Mutating a nanobody against a Klausavirus tail assembly chaperone

The target is a tail assembly chaperone from Klausavirus, or possibly one domain of it.

Target sequence: MTYQHPVIDFLEARLEEQEALAKTCLLPEHTHPYGDERIPASRPDQWARDLDNYLGGPYGKHTGYWSPTQVLAEIHTKREVIRKLRLFVEQGKESPVIESHSVGLLIAVKLLCQPYQDHPDFRQIVDYLP

Starting nanobody, numbered sequentially along the chain: QVQLVEYGGGSVQAGGYLRLSCVASGSTFFIYFMGWYRQAPGKERELVASIMKSGRIKYADSVKGRFTISRDNAKNTVYLQMNSLKPEDTAVYYCAAKVDLLFPREYWGQGTQVTVSS

Predicted structure:
Amino acid sequence: MTYQHPVIDFLEARLEEQEALAKTCLLPEHTHPYGDERIPASRPDQWARDLDNYLGGPYGKHTGYWSPTQVLAEIHTKREVIRKLRLFVEQGKESPVIESHSVGLLIAVKLLCQPYQDHPDFRQIVDYLP
Amino acid sequence: QVQLVEYGGGSVQAGGYLRLSCVASGSTFFIYFMGWYRQAPGKERELVASIMKSGRIKYADSVKGRFTISRDNAKNTVYLQMNSLKPEDTAVYYCAAKVDLLFPREYWGQGTQVTVSS
Repeated sequence: MTYQHPVIDFLEARLEEQEALAKTCLLPEHTHPYGDERIPASRPDQWARDLDNYLGGPYGKHTGYWSPTQVLAEIHTKREVIRKLRLFVEQGKESPVIESHSVGLLIAVKLLCQPYQDHPDFRQIVDYLP
Repeated sequence: QVQLVEYGGGSVQAGGYLRLSCVASGSTFFIYFMGWYRQAPGKERELVASIMKSGRIKYADSVKGRFTISRDNAKNTVYLQMNSLKPEDTAVYYCAAKVDLLFPREYWGQGTQVTVSS
């Protein structure tokens, strides 16, 4: 009964891959990469911010911003777009206004796929993209 | 709604050529496939040539090397150049478009007759 579309399947697979990597970075054996017990691990993403301090410069700031916790938050938001699309497709069966919102959400999902253009499976969805 | 209008059909002798065009109008932004099908009397409609939004092209084996499909996106028009025509190419040629919105939809033209005499 769930609305399906090849771009949704593609995006969900990419989000699952990114999520697995981010969660691996948050495992206890990786949150203290140098075994320094004097650095308190107050949050799972603490070493990502410590890495920014260690590297410095624009790369340090960039990698510090893109902590595993930040990545997981962005994944959650993209999954919410997919969830809203599915909800509005179901509700839009009885409402042209809600159906119109469904089209906009599908376009958004299509756009979210574009950063993955180098993935081998991208060719399977390229004809559906804007 | 998508509307398709075919142009360029007619009668030619074997070995001749024709160029068909199909003009799409209406809500064309979501078209991902345009193609030419043909149907001879007493036969089923068959795909002749297609072009995807990506530019990917397919041909029926019976027309490879003789027919060329092309597209002008600015005009929402797809062309079928038909060379080295044979009597067995005689059919009504239909333009089709597939739209990817929430659910797949197909639209068809009214068809144009192509007749190849020996």

All structures and effects on binding described here come from a prediction model, not from laboratory measurement.

1. The first variant is Ser54Ala/Arg56Lys/Asp100Phe. In the starting binder's CDR2, Ser54 hydrogen-bonds to target Asp127 and Arg56 forms a salt bridge with it. In CDR3, Asp100 hydrogen-bonds to target His5, touches Tyr128 and pairs with Lys110. The variant is predicted to strengthen binding and becomes the current lead. Both salt bridges disappear, but Phe100 lies against target His5, Pro6 and Tyr128, while Ala54 keeps a backbone hydrogen bond to Asp127 and meets Val126. Binder Leu101 gains a backbone hydrogen bond to His5. Added nonpolar contact may outweigh the lost charge pairs, though no mutation is tested alone.

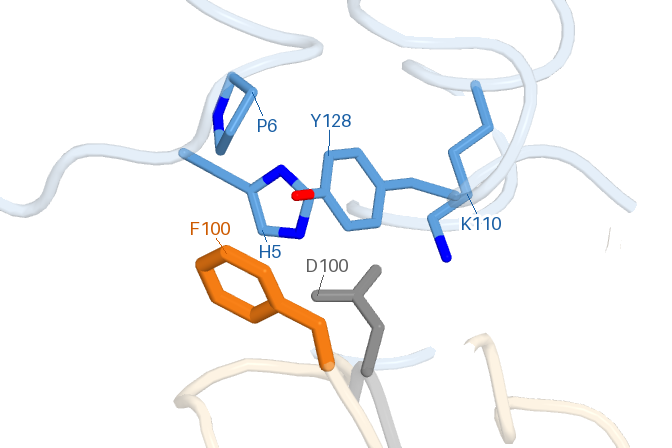
Asp100Phe near target His5, Pro6, Lys110 and Tyr128, with the old side chain in gray, the new one in orange and target residues in blue. In every panel, a dashed line is a polar contact in that particular model; only those that persist from model to model count as bonds in the text.

2. Phe30Trp/Lys56Arg changes a CDR1 residue that only grazes target Ile107 and Lys110, and a CDR2 residue with no steady contact. The predicted effect is positive, and both mutations are carried forward. Trp30 rests against target Ile107, Lys110 and Pro130, whereas Arg56 does not recover its salt bridge. The larger indole ring probably helps by covering surface that phenylalanine hardly reaches.

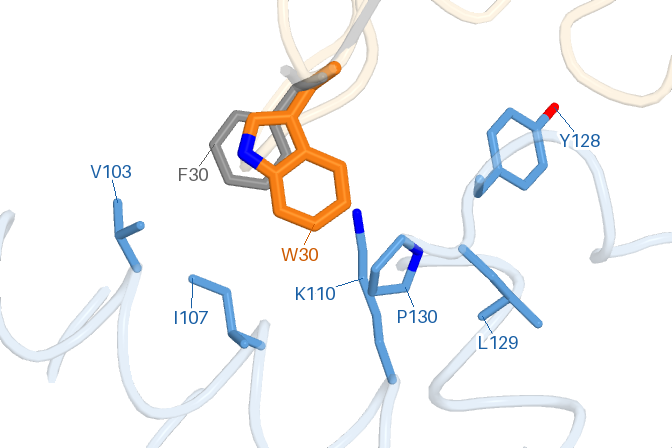
Phe30Trp with target Ile107, Lys110 and Pro130.

3. Phe100Leu/Leu101Arg/Leu102Tyr alters the middle of CDR3. Phe100 covers target His5, Pro6 and Tyr128, and Leu101 touches Val103. Leu102 sits against target Glu99, Ser102, Val103 and Leu106, with a backbone hydrogen bond to Tyr3. The variant underperforms the current lead in silico by a wide margin. No reliable pose emerges, so new contacts cannot be read. A charge and a bulkier ring may fit poorly on this largely nonpolar stretch of helix.

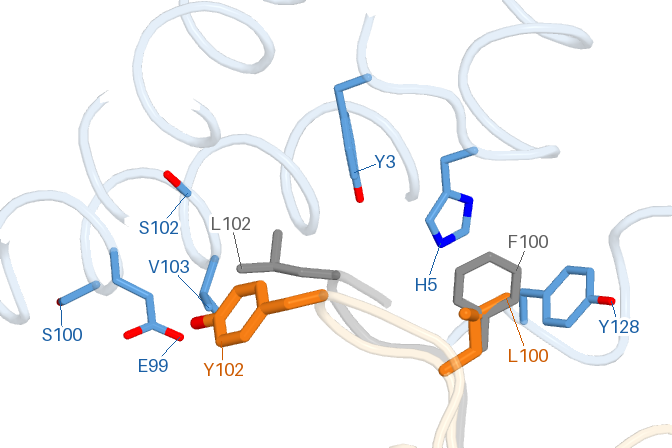
Leu102Tyr and Phe100Leu laid onto the earlier design's pose, near target His5, Val103 and Tyr128.

4. Phe100Tyr/Leu101Tyr puts phenol rings in place of the binder side chains that touch target His5, Pro6 and Tyr128, and Val103, respectively. This is predicted to weaken binding, so neither mutation is kept. Both tyrosines retain their predecessors' partners, and the contacts offer no explanation for the loss.

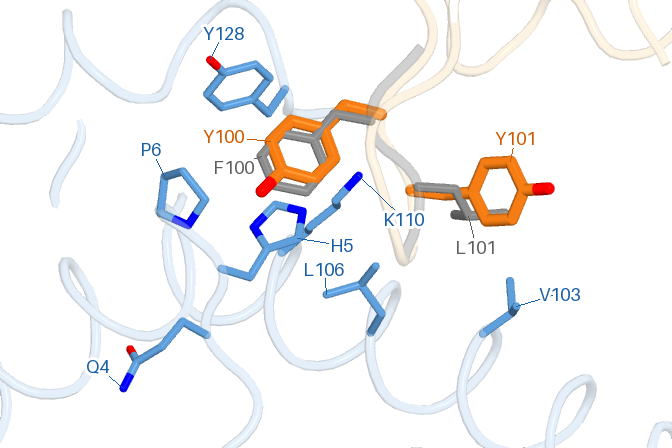
Phe100Tyr and Leu101Tyr with target His5, Pro6, Val103 and Tyr128.

5. In Ala54Met/Phe100Asn/Leu102Val, the outgoing residues contact target Val126 and Asp127, the patch around His5, and the helix around Val103, respectively. The predicted effect is strongly negative, and the current lead stays. The model cannot place the binder with confidence. Shrinking both CDR3 side chains may remove too much packing, although the longer methionine could also contribute.

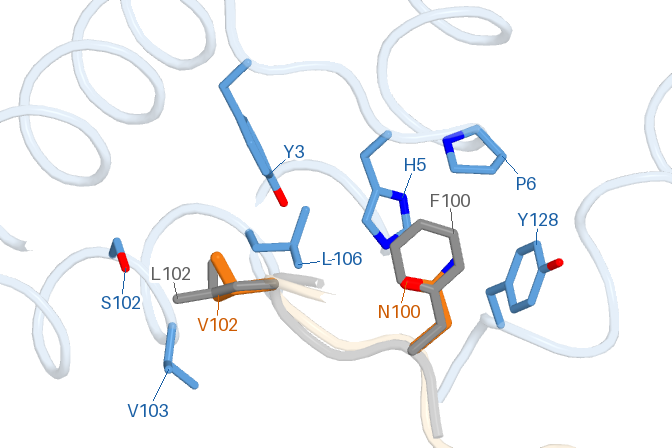
Leu102Val and Phe100Asn with target His5, Val103, Leu106 and Tyr128.

6. Tyr32Arg/Lys53Leu/Phe100Trp reaches into every CDR. Tyr32 lies against target Asp127 and Tyr128, Lys53 hydrogen-bonds to Asp127 and the backbone of Leu129, and Phe100 also touches Tyr128. The combination is predicted to impair binding severely and is dropped. The pose is uncertain. Leucine has no side-chain hydrogen-bond donor, and both binder rings beside target Tyr128 change at once, so several causes are plausible.

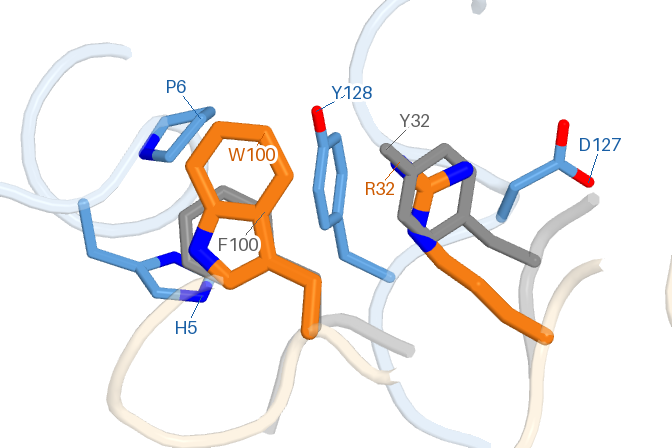
Phe100Trp and Tyr32Arg with target His5, Pro6, Asp127 and Tyr128.

7. Next comes Phe29Leu/Tyr32Arg/Phe100Gly. In CDR1, Phe29 touches target Pro130, while binder Tyr32 and Phe100 share target Tyr128. The variant falls far short of the current lead in silico, with no dependable pose. All the mutations remove aromatic rings, and glycine also makes the loop more flexible, which together could leave the target's C-terminal segment poorly held.

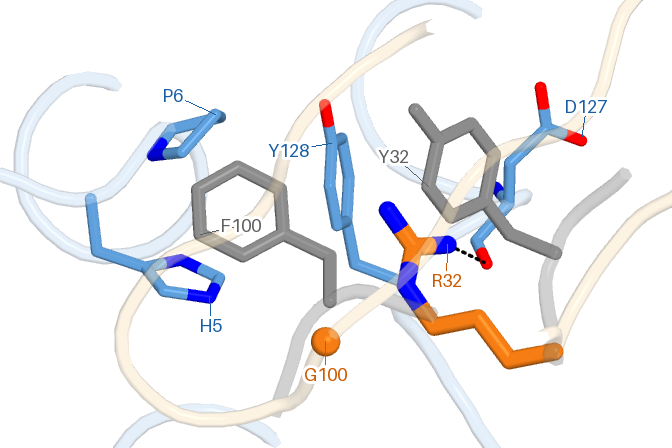
Tyr32Arg and Phe100Gly with target His5, Asp127 and Tyr128.

8. Phe29Leu/Lys53Thr/Leu102Phe replaces the binder residues that meet target Pro130, Asp127 and Leu129, and the helix around Val103, respectively. Binding is predicted to weaken greatly, and the variant is set aside. No convincing complex is modelled. Threonine may be too short to reach the backbone of target Leu129, and phenylalanine may crowd the leucine's site, but these possibilities cannot be separated.

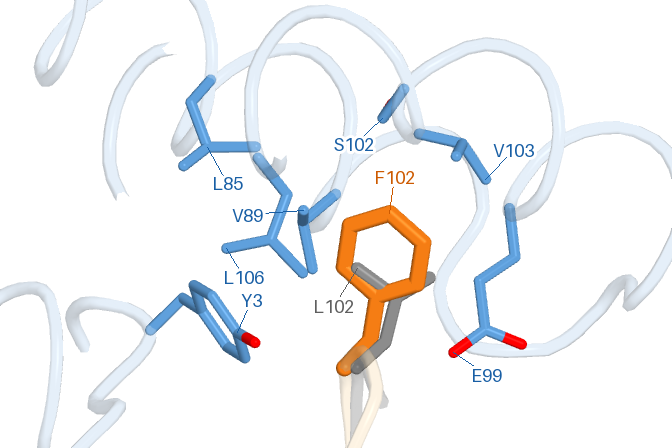
Leu102Phe among target Tyr3, Val89, Val103 and Leu106.

9. Tyr32His/Phe100His/Leu101Trp changes the binder rings beside target Tyr128 and the leucine on target Val103. The predicted effect is large and negative, leaving the current lead in place. The binder's position is again unresolved. Histidine is smaller and more polar than the rings it replaces, so aromatic character alone may be insufficient, though the bulk of Trp101 is another candidate.

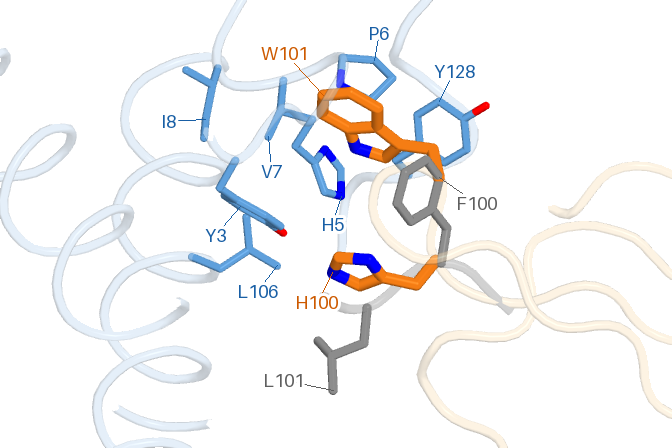
Leu101Trp and Phe100His laid onto the earlier design's pose, near target His5, Leu106 and Tyr128.

10. Val99Thr/Pro104Phe concerns CDR3 residues that have no steady contact with the target. The variant is predicted to impair binding and is not retained. Neither new side chain engages the target, and binder Phe103 loses its contact with target Val89. The effect is probably indirect, through a change in the loop's shape.

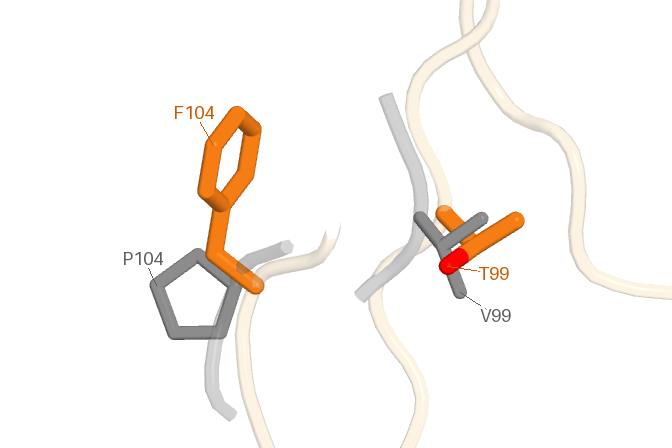
Pro104Phe and Val99Thr, with no target residue close enough to be drawn.

11. Tyr32Pro/Lys53Arg/Phe100Tyr returns to the binder residues around target Asp127, Tyr128 and Leu129. In silico, it underperforms the current lead heavily. All the replacements keep the same partners, while binder Phe29 shifts from target Pro130 to Ile107. Proline may reshape CDR1, but the contacts explain little of so large a loss.

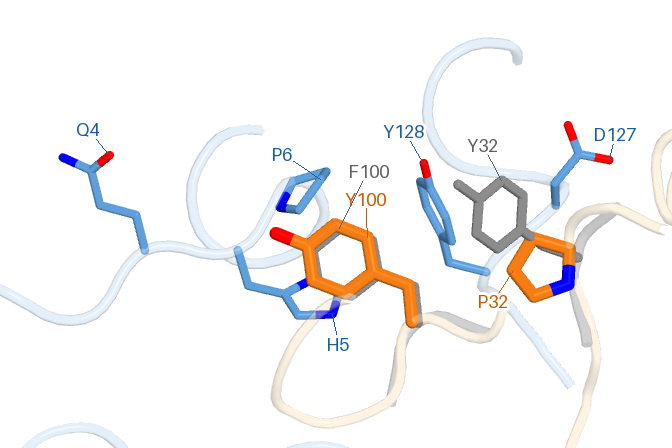
Phe100Tyr and Tyr32Pro with target His5, Pro6, Asp127 and Tyr128.

12. In Lys53Asn/Leu102Val/Phe103Trp, the original Lys53 bonds to target Asp127 and Leu129, Leu102 lies along the helix, and Phe103 touches target Tyr3 and Val89. The predicted effect is negative, so the current lead stands. Asn53 still hydrogen-bonds to both partners, and Trp103 keeps the phenylalanine's neighbors. Val102 retains target Val103 but trades Glu99, Ser102 and Leu106 for Tyr3 and Val89. Leucine's extra reach may therefore matter.

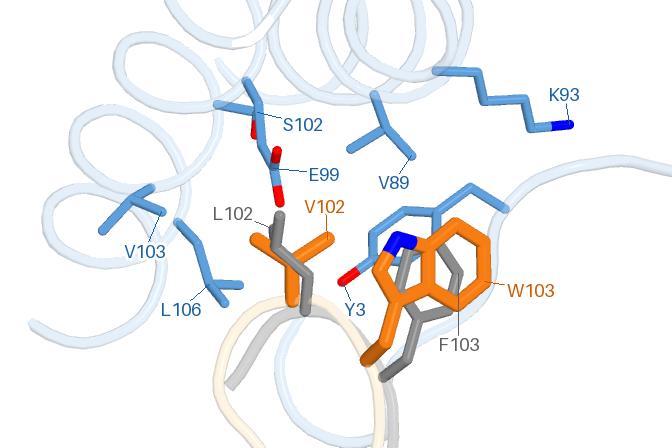
Leu102Val and Phe103Trp with target Tyr3, Val89, Val103 and Leu106.

13. Phe29Ile/Trp30Leu/Ala54Lys replaces the CDR1 rings covering target Ile107, Lys110 and Pro130, plus the alanine beside target Val126. The variant underperforms in silico and is discarded. Neither Ile29 nor Leu30 holds a steady contact. Lys54 leans against target Val126 and Asp127 without forming a salt bridge, and binder Lys53 loses its contacts with Asp127. The smaller CDR1 side chains probably cannot span the gap to the target.

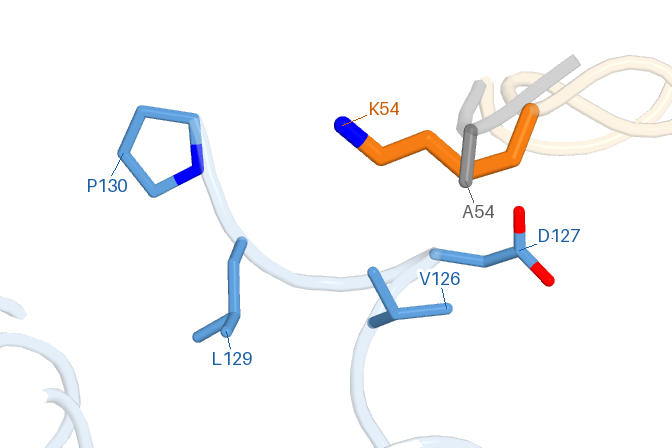
Ala54Lys with target Val126, Asp127, Leu129 and Pro130.

14. Lys53Tyr/Phe103His changes the lysine bonded to target Asp127 and Leu129 and the ring against target Tyr3 and Val89. The pair is predicted to weaken binding and is not carried forward. Tyr53 keeps Asp127 but loses the hydrogen bond to Leu129, and His103 keeps only Tyr3. Either loss could account for the result, and a polar imidazole is a less natural partner for valine than a phenyl ring.

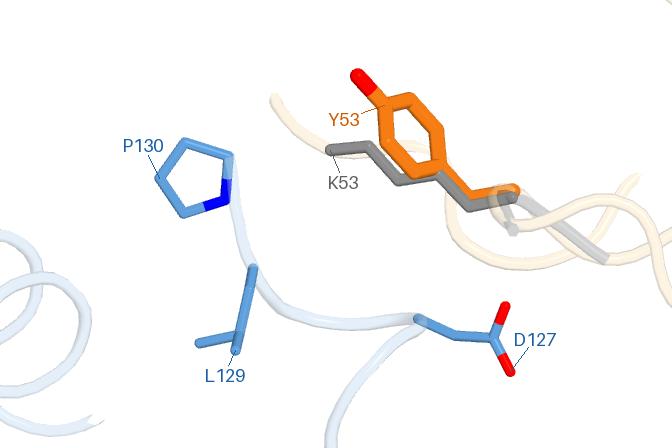
Lys53Tyr with target Asp127, Leu129 and Pro130.

15. Phe33Tyr/Phe100Asp/Pro104Phe combines changes at binder positions 33 and 104, which lack steady contacts, with removal of the ring on target His5, Pro6 and Tyr128. It is predicted to improve binding and becomes the current lead. Phe104 now occupies that patch, while Asp100 regains its hydrogen bond to His5 and salt bridge with Lys110. Binder Trp30 also reaches target Val103 and Leu106, Leu101 loses its backbone bond to His5, and Tyr33 makes no steady contact. Phe104 found no partner in variant 10, plausibly because Phe100 held the site. The new arrangement seems to allow both the aromatic packing and the charge pair.

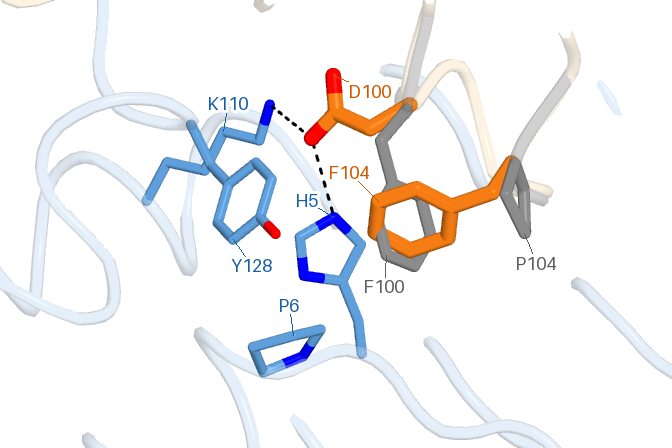
Phe100Asp and Pro104Phe with target His5, Pro6, Lys110 and Tyr128.

16. Ala54Tyr/Leu101Met/Phe104Val alters the binder residues against target Val126 and Asp127, Val103, and the His5, Pro6 and Tyr128 patch, respectively. Binding is predicted to be much weaker, and the current lead remains. No trustworthy pose is found. Valine may be too small to cover the patch, and tyrosine may crowd position 54.

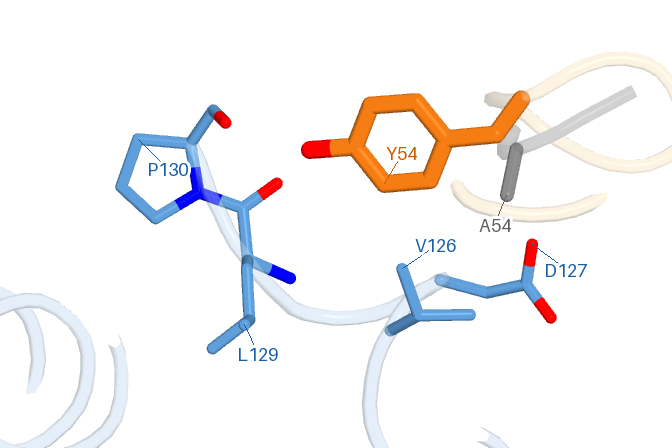
Ala54Tyr laid onto the earlier design's pose, near target Val126 and Asp127.

17. In Met52Phe/Arg56Lys/Leu101Tyr, the outgoing Met52 touches target Asp127, Arg56 has no steady partner, and Leu101 touches target Val103. The predicted effect is about neutral, so the current lead is kept. Phe52 and Tyr101 retain the same partners, Lys56 stays unengaged, and binder Asp100 loses contact with target Tyr128. These positions appear to tolerate some change, with the larger rings finding nothing new to touch.

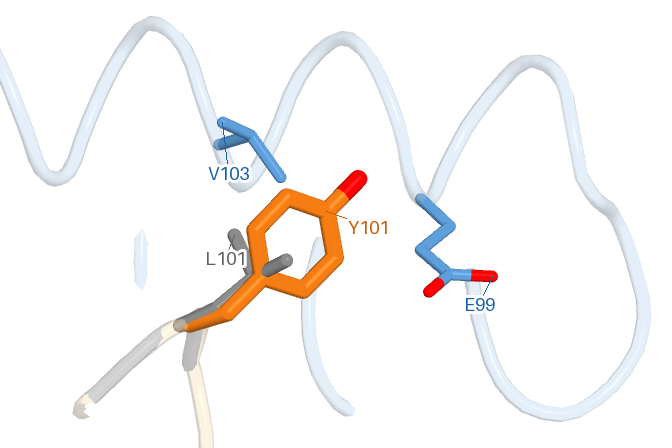
Leu101Tyr with target Glu99 and Val103.

The best design overall is variant 15, which differs from the start by Phe30Trp/Phe33Tyr/Ser54Ala/Pro104Phe. It far outperforms the starting nanobody in silico, although its modelled interface is only moderately confident.

Final sequence: QVQLVEYGGGSVQAGGYLRLSCVASGSTFWIYYMGWYRQAPGKERELVASIMKAGRIKYADSVKGRFTISRDNAKNTVYLQMNSLKPEDTAVYYCAAKVDLLFFREYWGQGTQVTVSS

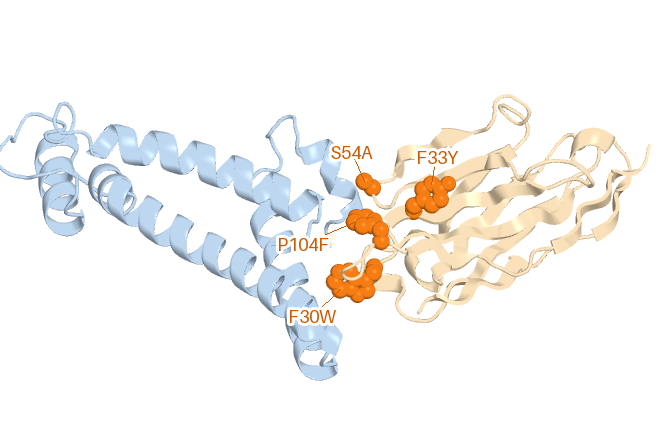
The final complex, with the target in pale blue, the binder in pale orange and side chains that differ from the start as orange spheres.

The predictions favor a binder that covers the target's nonpolar surfaces and keeps its polar anchors. In CDR3, they favor one phenyl ring on target His5, Pro6 and Tyr128, best supplied by Phe104 alongside an Asp100 that pairs with target Lys110. Binder Leu101 and Leu102 suit the helix around target Val103, and Phe103 suits target Tyr3 and Val89.

In CDR1, the predictions favor large aromatics: Trp30 across the helix from target Val103 to Lys110, Phe29 on Pro130, and Tyr32 on Asp127 and Tyr128. In CDR2, they favor Lys53 hydrogen-bonding to target Asp127 and Leu129, with a small Ala54 beside Val126. Binder positions 52, 56 and 101 seem more flexible in what they accept.

The predictions disfavor shrinking the CDR1 rings, replacing Lys53 or Leu102, enlarging position 54, and leaving the patch around target Pro6 without a phenyl ring. Since every variant combines mutations, these preferences are inferences from combinations rather than isolated effects.